Researcher: The target is an XRE family transcriptional regulator, or possibly one domain of it: MQSVPPLKLSAARNNAGLTQKEAAEKLGISYQTLSQYERNPSGVKLGMLQKMSELYGIPIEFIFFK

The starting minibinder is: SARGDIDEIERLLDEIEKADLEELRRKSDELIRLARRLAAENPSFRELERLLIKLVEAARAAGGDEEERGAAAKLMRKVVERLRERAAAQ

The two are predicted to dock like this:
């Protein structure tokens, strides 16, 4: 397995079958905050990326590099 | 060996999670050195090495934020698991 291209956060959420509202609720944030994170993932703290990785069921390497 | 280097990286992770900022830098420098050696000896580790380095950078930037430091450590452990899987497949 060669390098894994990063997924957009929105693509990862869609692959998990969640709307922004559903994902935000499960993550404990507003949907506006999640929308902002999806547009600018470079500022998202590691703790939140960890929760997203667990919620969406994907390895962190698909997300961490965008 | 790759197994030995991965074992030492994992031991360093345990120390890094508990480290003050000065010790964090020293221990994470050693972790980076081992990760680079793994990738230099076997390019199949290169992507995981880069991910570990990015996580070290995030842990350093967290400063005294214990929650962020803990998240970095948990993520690095997941990367180590992937290193072990990759090594076992070879």
């Amino acid at each position: 397995m060669q390098s894994v291209p990063p997924l957009k956060l929105s693509a990862a959420r869609n692959n998990a079958g969640l709307t922004q509202k559903e994902a935000a609720e499960k993550l404990g944030i507003s949907y506006q905050t999640l929308s902002q994170y999806e547009r600018n993932p470079s500022g998202v703290k590691l703790g939140m990326l960890q929760k997203m990785s667990e919620l969406y069921g994907i390895p962190i390497e698909f997300i961490f590099f965008k | 060996s790759a197994r030995g280097d991965i074992d030492e990286i994992e031991r360093l992770l345990d120390e890094i999670e508990k480290a003050d900022l000065e010790e964090l830098r020293r221990k994470s420098d050693e972790l980076i050195r081992l990760a680079r050696r793994l990738a230099a000896e076997n390019p199949s580790f290169r992507e995981l090495e880069r991910l570990l380095i990015k996580l070290v950078e995030a842990a350093r930037a967290a400063g005294g934020d214990e929650e962020e430091r803990g998240a970095a450590a948990k993520l690095m452990r997941k990367v180590v698991e992937r290193l072990r899987e990759r090594a076992a497949a070879q």

Modeller: All structures and binding effects here are inferred by computation, not observed.

Researcher: The first design makes D65P and A72H. The binder's loop residue Asp65 forms a salt bridge with target Lys45, and its Ala72, in helix 4, grazes target Leu46. What happens to affinity?

Modeller: Predicted affinity falls, so the starting design remains the current lead. No reliable pose emerges. Losing the charge, stiffening the loop or crowding Leu46 could each contribute.

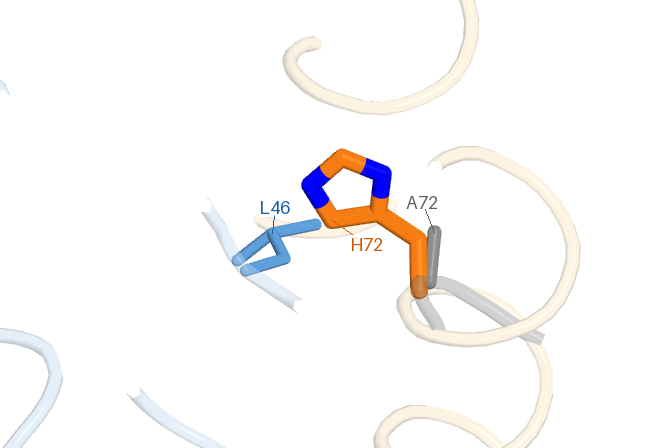
A72H near target Leu46, with the variant laid onto the earlier pose; in close-ups, old side chains are gray, new ones orange and target residues blue. Only one of the repeated predictions is pictured each time, with dashes for its possible hydrogen bonds; the text follows the consensus of the predictions, so the two can differ.

Researcher: Are K74W and L75F, in helix 4, expected to enhance or reduce affinity? Lys74 has no steady contact, while Leu75 rests against target Leu46, Gln50 and Ile60.

Modeller: They are expected to enhance it greatly, and this becomes the current lead. Trp74 lies across target Gln50, Ser53 and Glu54, while Phe75 keeps leucine's partners and adds Leu49 and Phe64. Binder Lys78 also reaches target Ile60, though the Lys45 salt bridge and binder Lys54's contact with Phe64 disappear. Together the rings probably bury more surface.

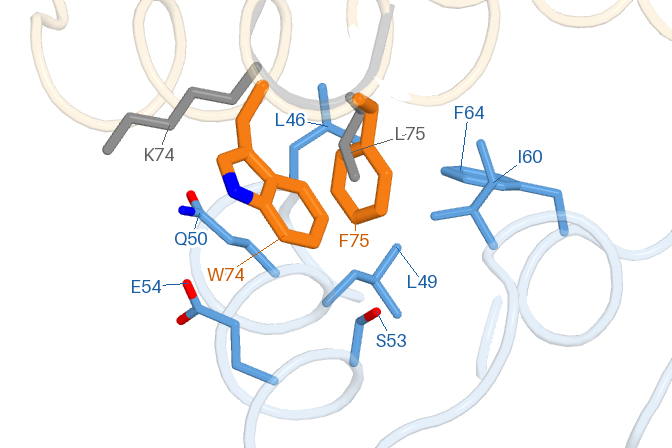
K74W and L75F with target Leu46, Leu49, Gln50, Ser53, Glu54, Ile60 and Phe64.

Researcher: How do A35T and W74K look for binding? Ala35, in helix 2, has no steady contact, and Trp74 covers target Gln50, Ser53 and Glu54.

Modeller: Very poor: predicted binding deteriorates sharply, and both are dropped. Thr35 makes no lasting contact, and Lys74 only brushes Gln50. Losing the broad ring is the likelier cause, though the changes come together.

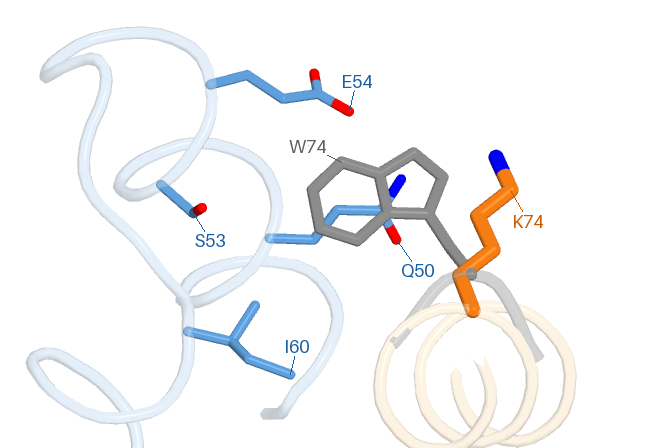
W74K with target Gln50, Ser53, Glu54 and Ile60.

Researcher: Ala58, in helix 3, just touches target Leu46. Does A58S give a stronger binder, a weaker one or no change?

Modeller: Essentially no predicted change, so alanine stays. Serine, nearly as small, touches Leu46 just as lightly.

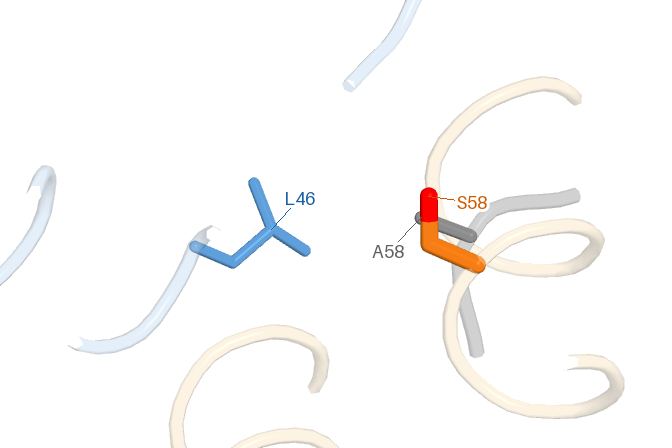
A58S beside target Leu46.

Researcher: Val79, in helix 4, skims target Ile60. What happens to affinity with V79H?

Modeller: It falls in the prediction, and valine stays. His79 presses on Ile60 and binder Leu55 gains target Phe65, but binder Phe75 loses target Phe64. The larger side chain may disturb better packing nearby.

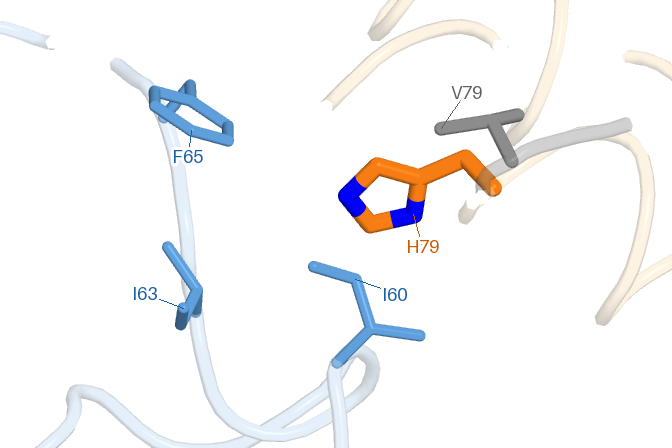
V79H with target Ile60, Ile63 and Phe65.

Researcher: Should K54F with E67Y enhance or reduce affinity? Lys54, in helix 3, now lacks a steady partner, and Glu67, in helix 4, lightly touches target Gly47 and Lys51.

Modeller: The pair is expected to reduce it and is set aside. Phe54 meets target Pro5 and Tyr67 meets Gly47. These peripheral contacts may not repay exposing two rings and removing a negative charge near Lys51.

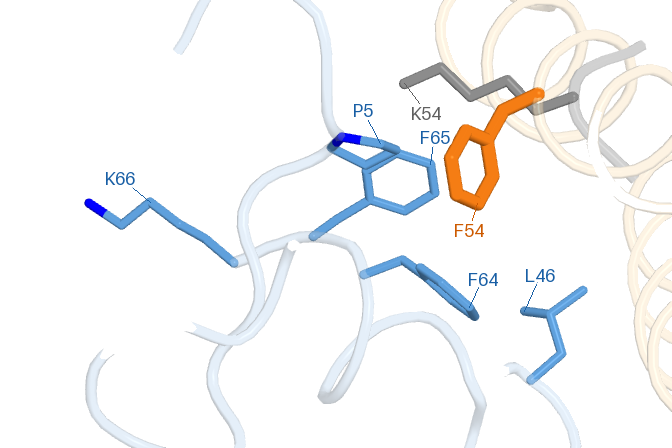
K54F with target Pro5, Leu46, Phe64, Phe65 and Lys66.

Researcher: Leu51, in the binder's helix 3, sits against target Phe64. How does L51Y look?

Modeller: Unremarkable, with predicted binding about the same, so leucine stays. Tyrosine rests on Phe64 too, and its extra bulk finds no new partner.

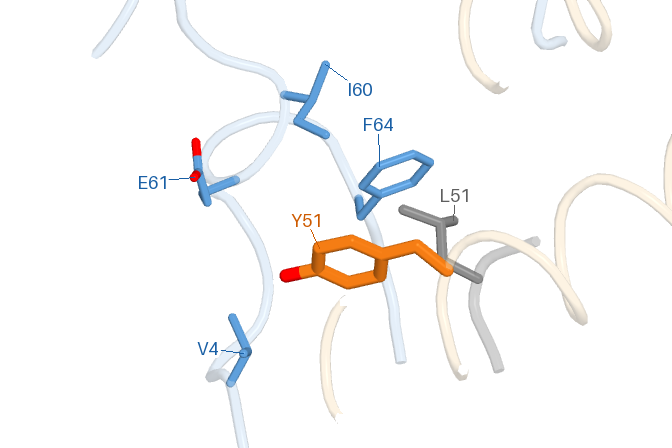
L51Y with target Val4, Ile60, Glu61 and Phe64.

Researcher: In helix 3, Glu47 grazes target Ser3 and Leu48 has no steady contact. With E47K and L48Y, is the binder stronger, weaker or unchanged?

Modeller: Stronger, as modelled, and both join the current lead. Both new side chains lie against target Phe65, and Tyr48 hydrogen-bonds to target Glu61. Tyrosine plausibly suits this spot by offering a ring to one neighbour and a hydroxyl to the other, but the credit can't be divided between the changes.

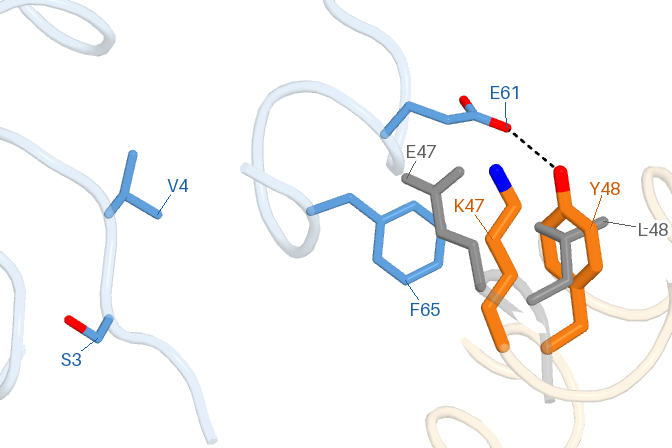
E47K and L48Y with target Ser3, Val4, Glu61 and Phe65.

Researcher: Val79 still only skims target Ile60. What does V79Y do to affinity?

Modeller: Computed affinity falls, and valine is kept. Tyr79 contacts target Ile60 and Phe65 and hydrogen-bonds to the Ile60 backbone. However, binder Tyr48 loses its bond to Glu61, and binder Leu55 leaves Leu46. As with histidine, a ring here seems to gain contacts at its neighbours' expense.

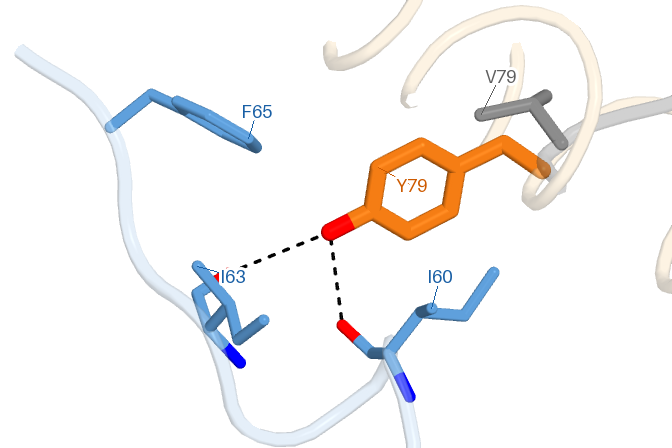
V79Y with target Ile60, Ile63 and Phe65.

Researcher: Ala58 still grazes target Leu46. Is A58S expected to be enhancing or reducing in the current lead?

Modeller: Enhancing in this prediction, so Ser58 is carried forward. It still only grazes Leu46, and the contacts don't explain the gain. The same change was neutral before Lys47 and Tyr48 arrived, so the benefit may depend on context.

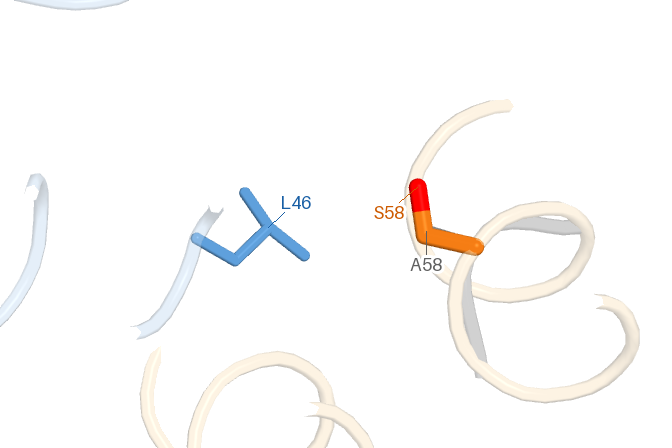
A58S next to target Leu46.

Researcher: How do E68D and A71I look, both in helix 4? Glu68 lies against target Lys45 and Leu46 and hydrogen-bonds to the backbone of Leu46 and Gly47. Ala71 sits on Leu46.

Modeller: Very poor: modelled binding deteriorates greatly, with no dependable pose, and neither is kept. Aspartate may be too short to reach that backbone, and isoleucine too bulky for alanine's space. Either could be responsible.

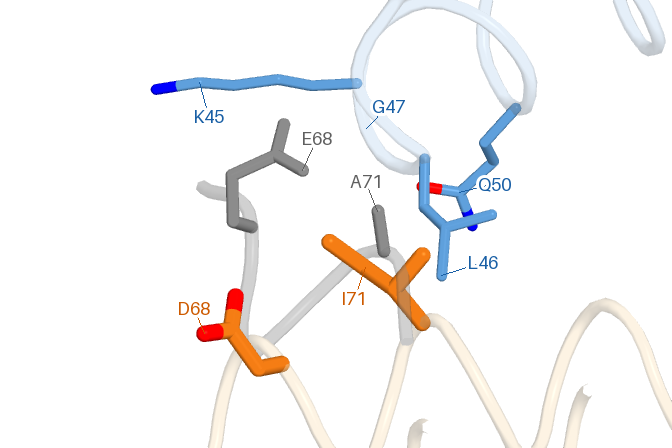
E68D and A71I with target Lys45, Leu46, Gly47 and Gln50.

Researcher: Binder Lys47 contacts target Phe65, and binder Leu51 contacts Phe64 and Phe65. Do K47R and L51V give a stronger binder, a weaker one or no change?

Modeller: A weaker one is predicted, so the current lead stands. Both keep their partners, while binder Leu55 gains target Phe64 and binder Ala71 gains Gln50. Tyr48's hydrogen bond to target Glu61 is lost, however, perhaps because helix 3 settles differently.

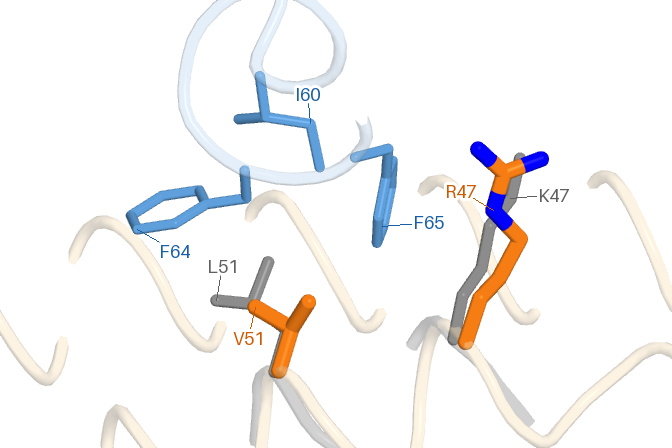
K47R and L51V with target Ile60, Phe64 and Phe65.

Researcher: Arg82, in helix 4, lies against target Ile60 and Glu61 and forms a salt bridge with the latter. What happens to affinity with R82S?

Modeller: Predicted affinity falls steeply, so arginine stays. Serine hardly reaches either residue. Binder Tyr48 also loses its bond to Glu61, and binder Phe75 loses Ile60. Arginine's length and charge probably secure this whole end of the interface.

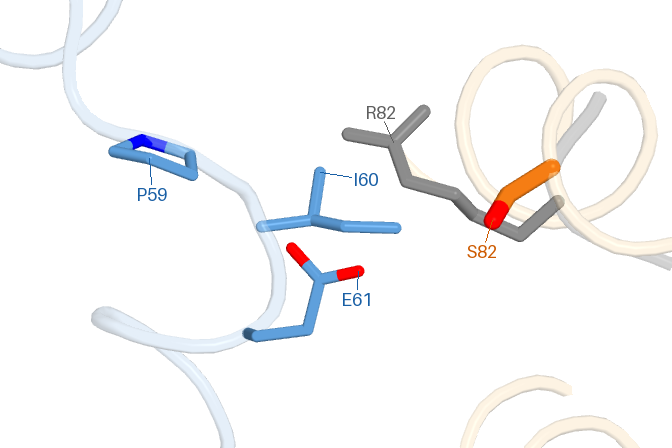
R82S with target Pro59, Ile60 and Glu61.

Researcher: Binder Phe45, in helix 3, has no steady target contact. Should F45L enhance or reduce affinity?

Modeller: It is expected to do neither, and phenylalanine stays. Leucine doesn't engage the target either, which probably explains the indifference.

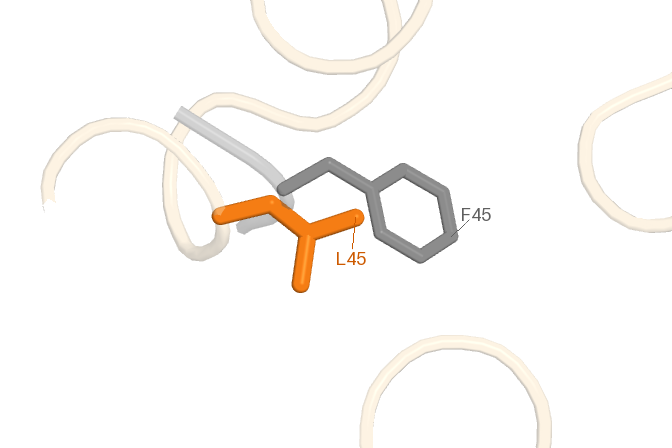
F45L, with no target residue close enough to be drawn.

Researcher: In helix 4, Ala71 sits on target Leu46 and Lys78 on target Ile60. How do A71M and K78I look?

Modeller: Very poor: computed binding is much worse, no trustworthy pose is found, and both are dropped. Enlarging Ala71 may again crowd Leu46, but it is never changed alone, and replacing the long, flexible lysine could matter too.

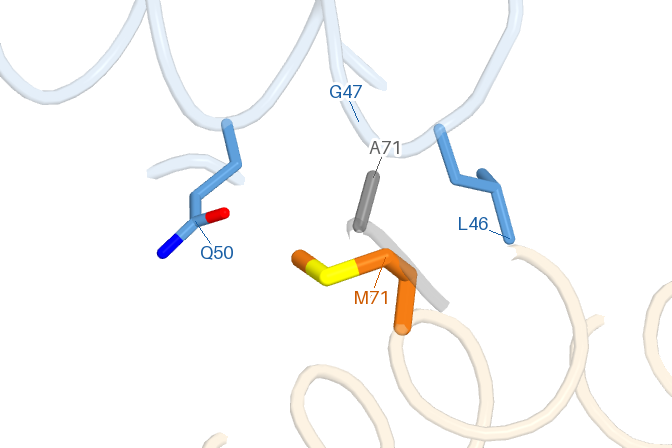
A71M with target Leu46, Gly47 and Gln50.

Researcher: Binder Lys47 rests on target Phe65, and Ser58 brushes target Leu46. With K47S and S58V, is the binder stronger, weaker or unchanged?

Modeller: Much weaker in the prediction, so neither is adopted. Ser47 still contacts Phe65, Val58 presses on Leu46, and binder Asp65 regains its salt bridge with target Lys45. Yet Tyr48 loses its bond to Glu61. Branched valine may shift helix 3, although shortening Lys47 could also contribute.

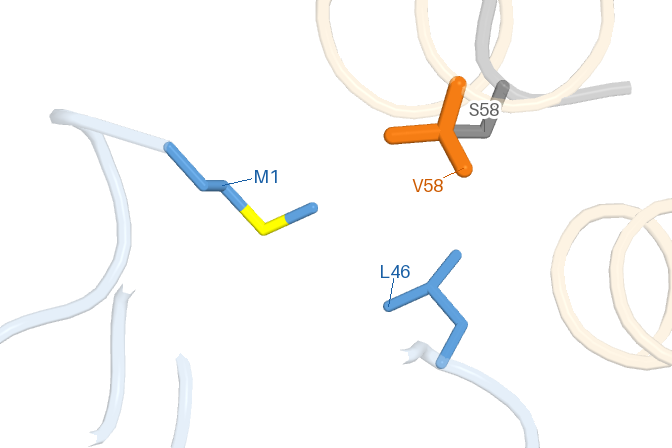
S58V with target Met1 and Leu46.

Researcher: What happens to affinity with S58K alone, replacing the serine that brushes target Leu46?

Modeller: Modelled affinity falls, and serine stays. Lys58 leans on Leu46 and binder Val79 gains Ile60, but binder Lys47 and Tyr48 both leave Phe65, and binder Glu67 loses a salt bridge with target Lys51. Extra bulk here seems to move the binder off its other contacts.

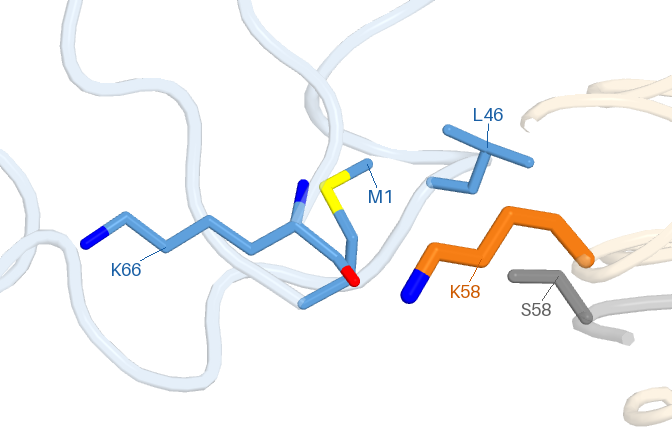
S58K with target Met1, Leu46 and Lys66.

Researcher: Which design is best overall?

Modeller: The one carrying E47K, L48Y, A58S, K74W and L75F. It has a confidently modelled interface and is predicted to bind far better than the start: SARGDIDEIERLLDEIEKADLEELRRKSDELIRLARRLAAENPSFRKYERLLIKLVESARAAGGDEEERGAAAWFMRKVVERLRERAAAQ

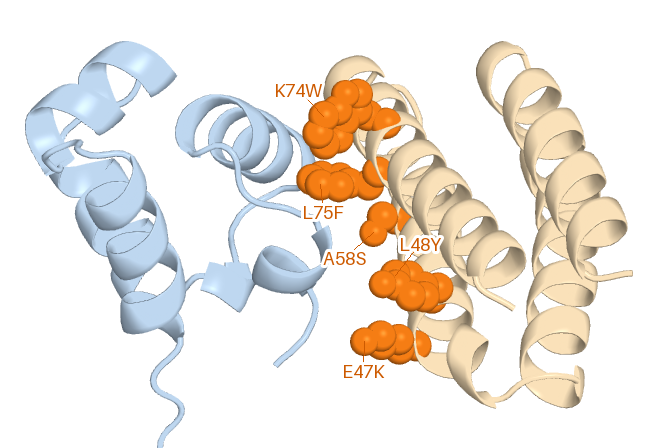
The final complex, with the target pale blue, the binder pale orange and side chains that differ from the start as orange spheres.

Researcher: What does this target want from a binder?

Modeller: The predictions favor a hydrophobic centre with polar anchors around it, presented by helices 3 and 4. Binder Phe75 fits among target Leu46, Leu49, Gln50, Ile60, Ile63 and Phe64, while Trp74 covers Gln50, Ser53 and Glu54. Binder Leu55 and Ala71 meet Leu46, and Lys78 meets Ile60. Binder Lys47, Tyr48 and Leu51 gather around target Phe65, with Leu51 also on Phe64.

At one end, the predictions favor a long, positive Arg82 and the Tyr48 hydroxyl, both engaging target Glu61. At the other, the best design keeps Glu68 on the backbone of target Leu46 and Gly47, and Glu67 paired with target Lys51.

They favor small side chains at binder position 58 and, less certainly, 71, and valine over a ring at 79. Avoid shortening Arg82, and be wary of replacing Trp74 or Glu68, or of adding bulk that gains one contact while unsettling established ones.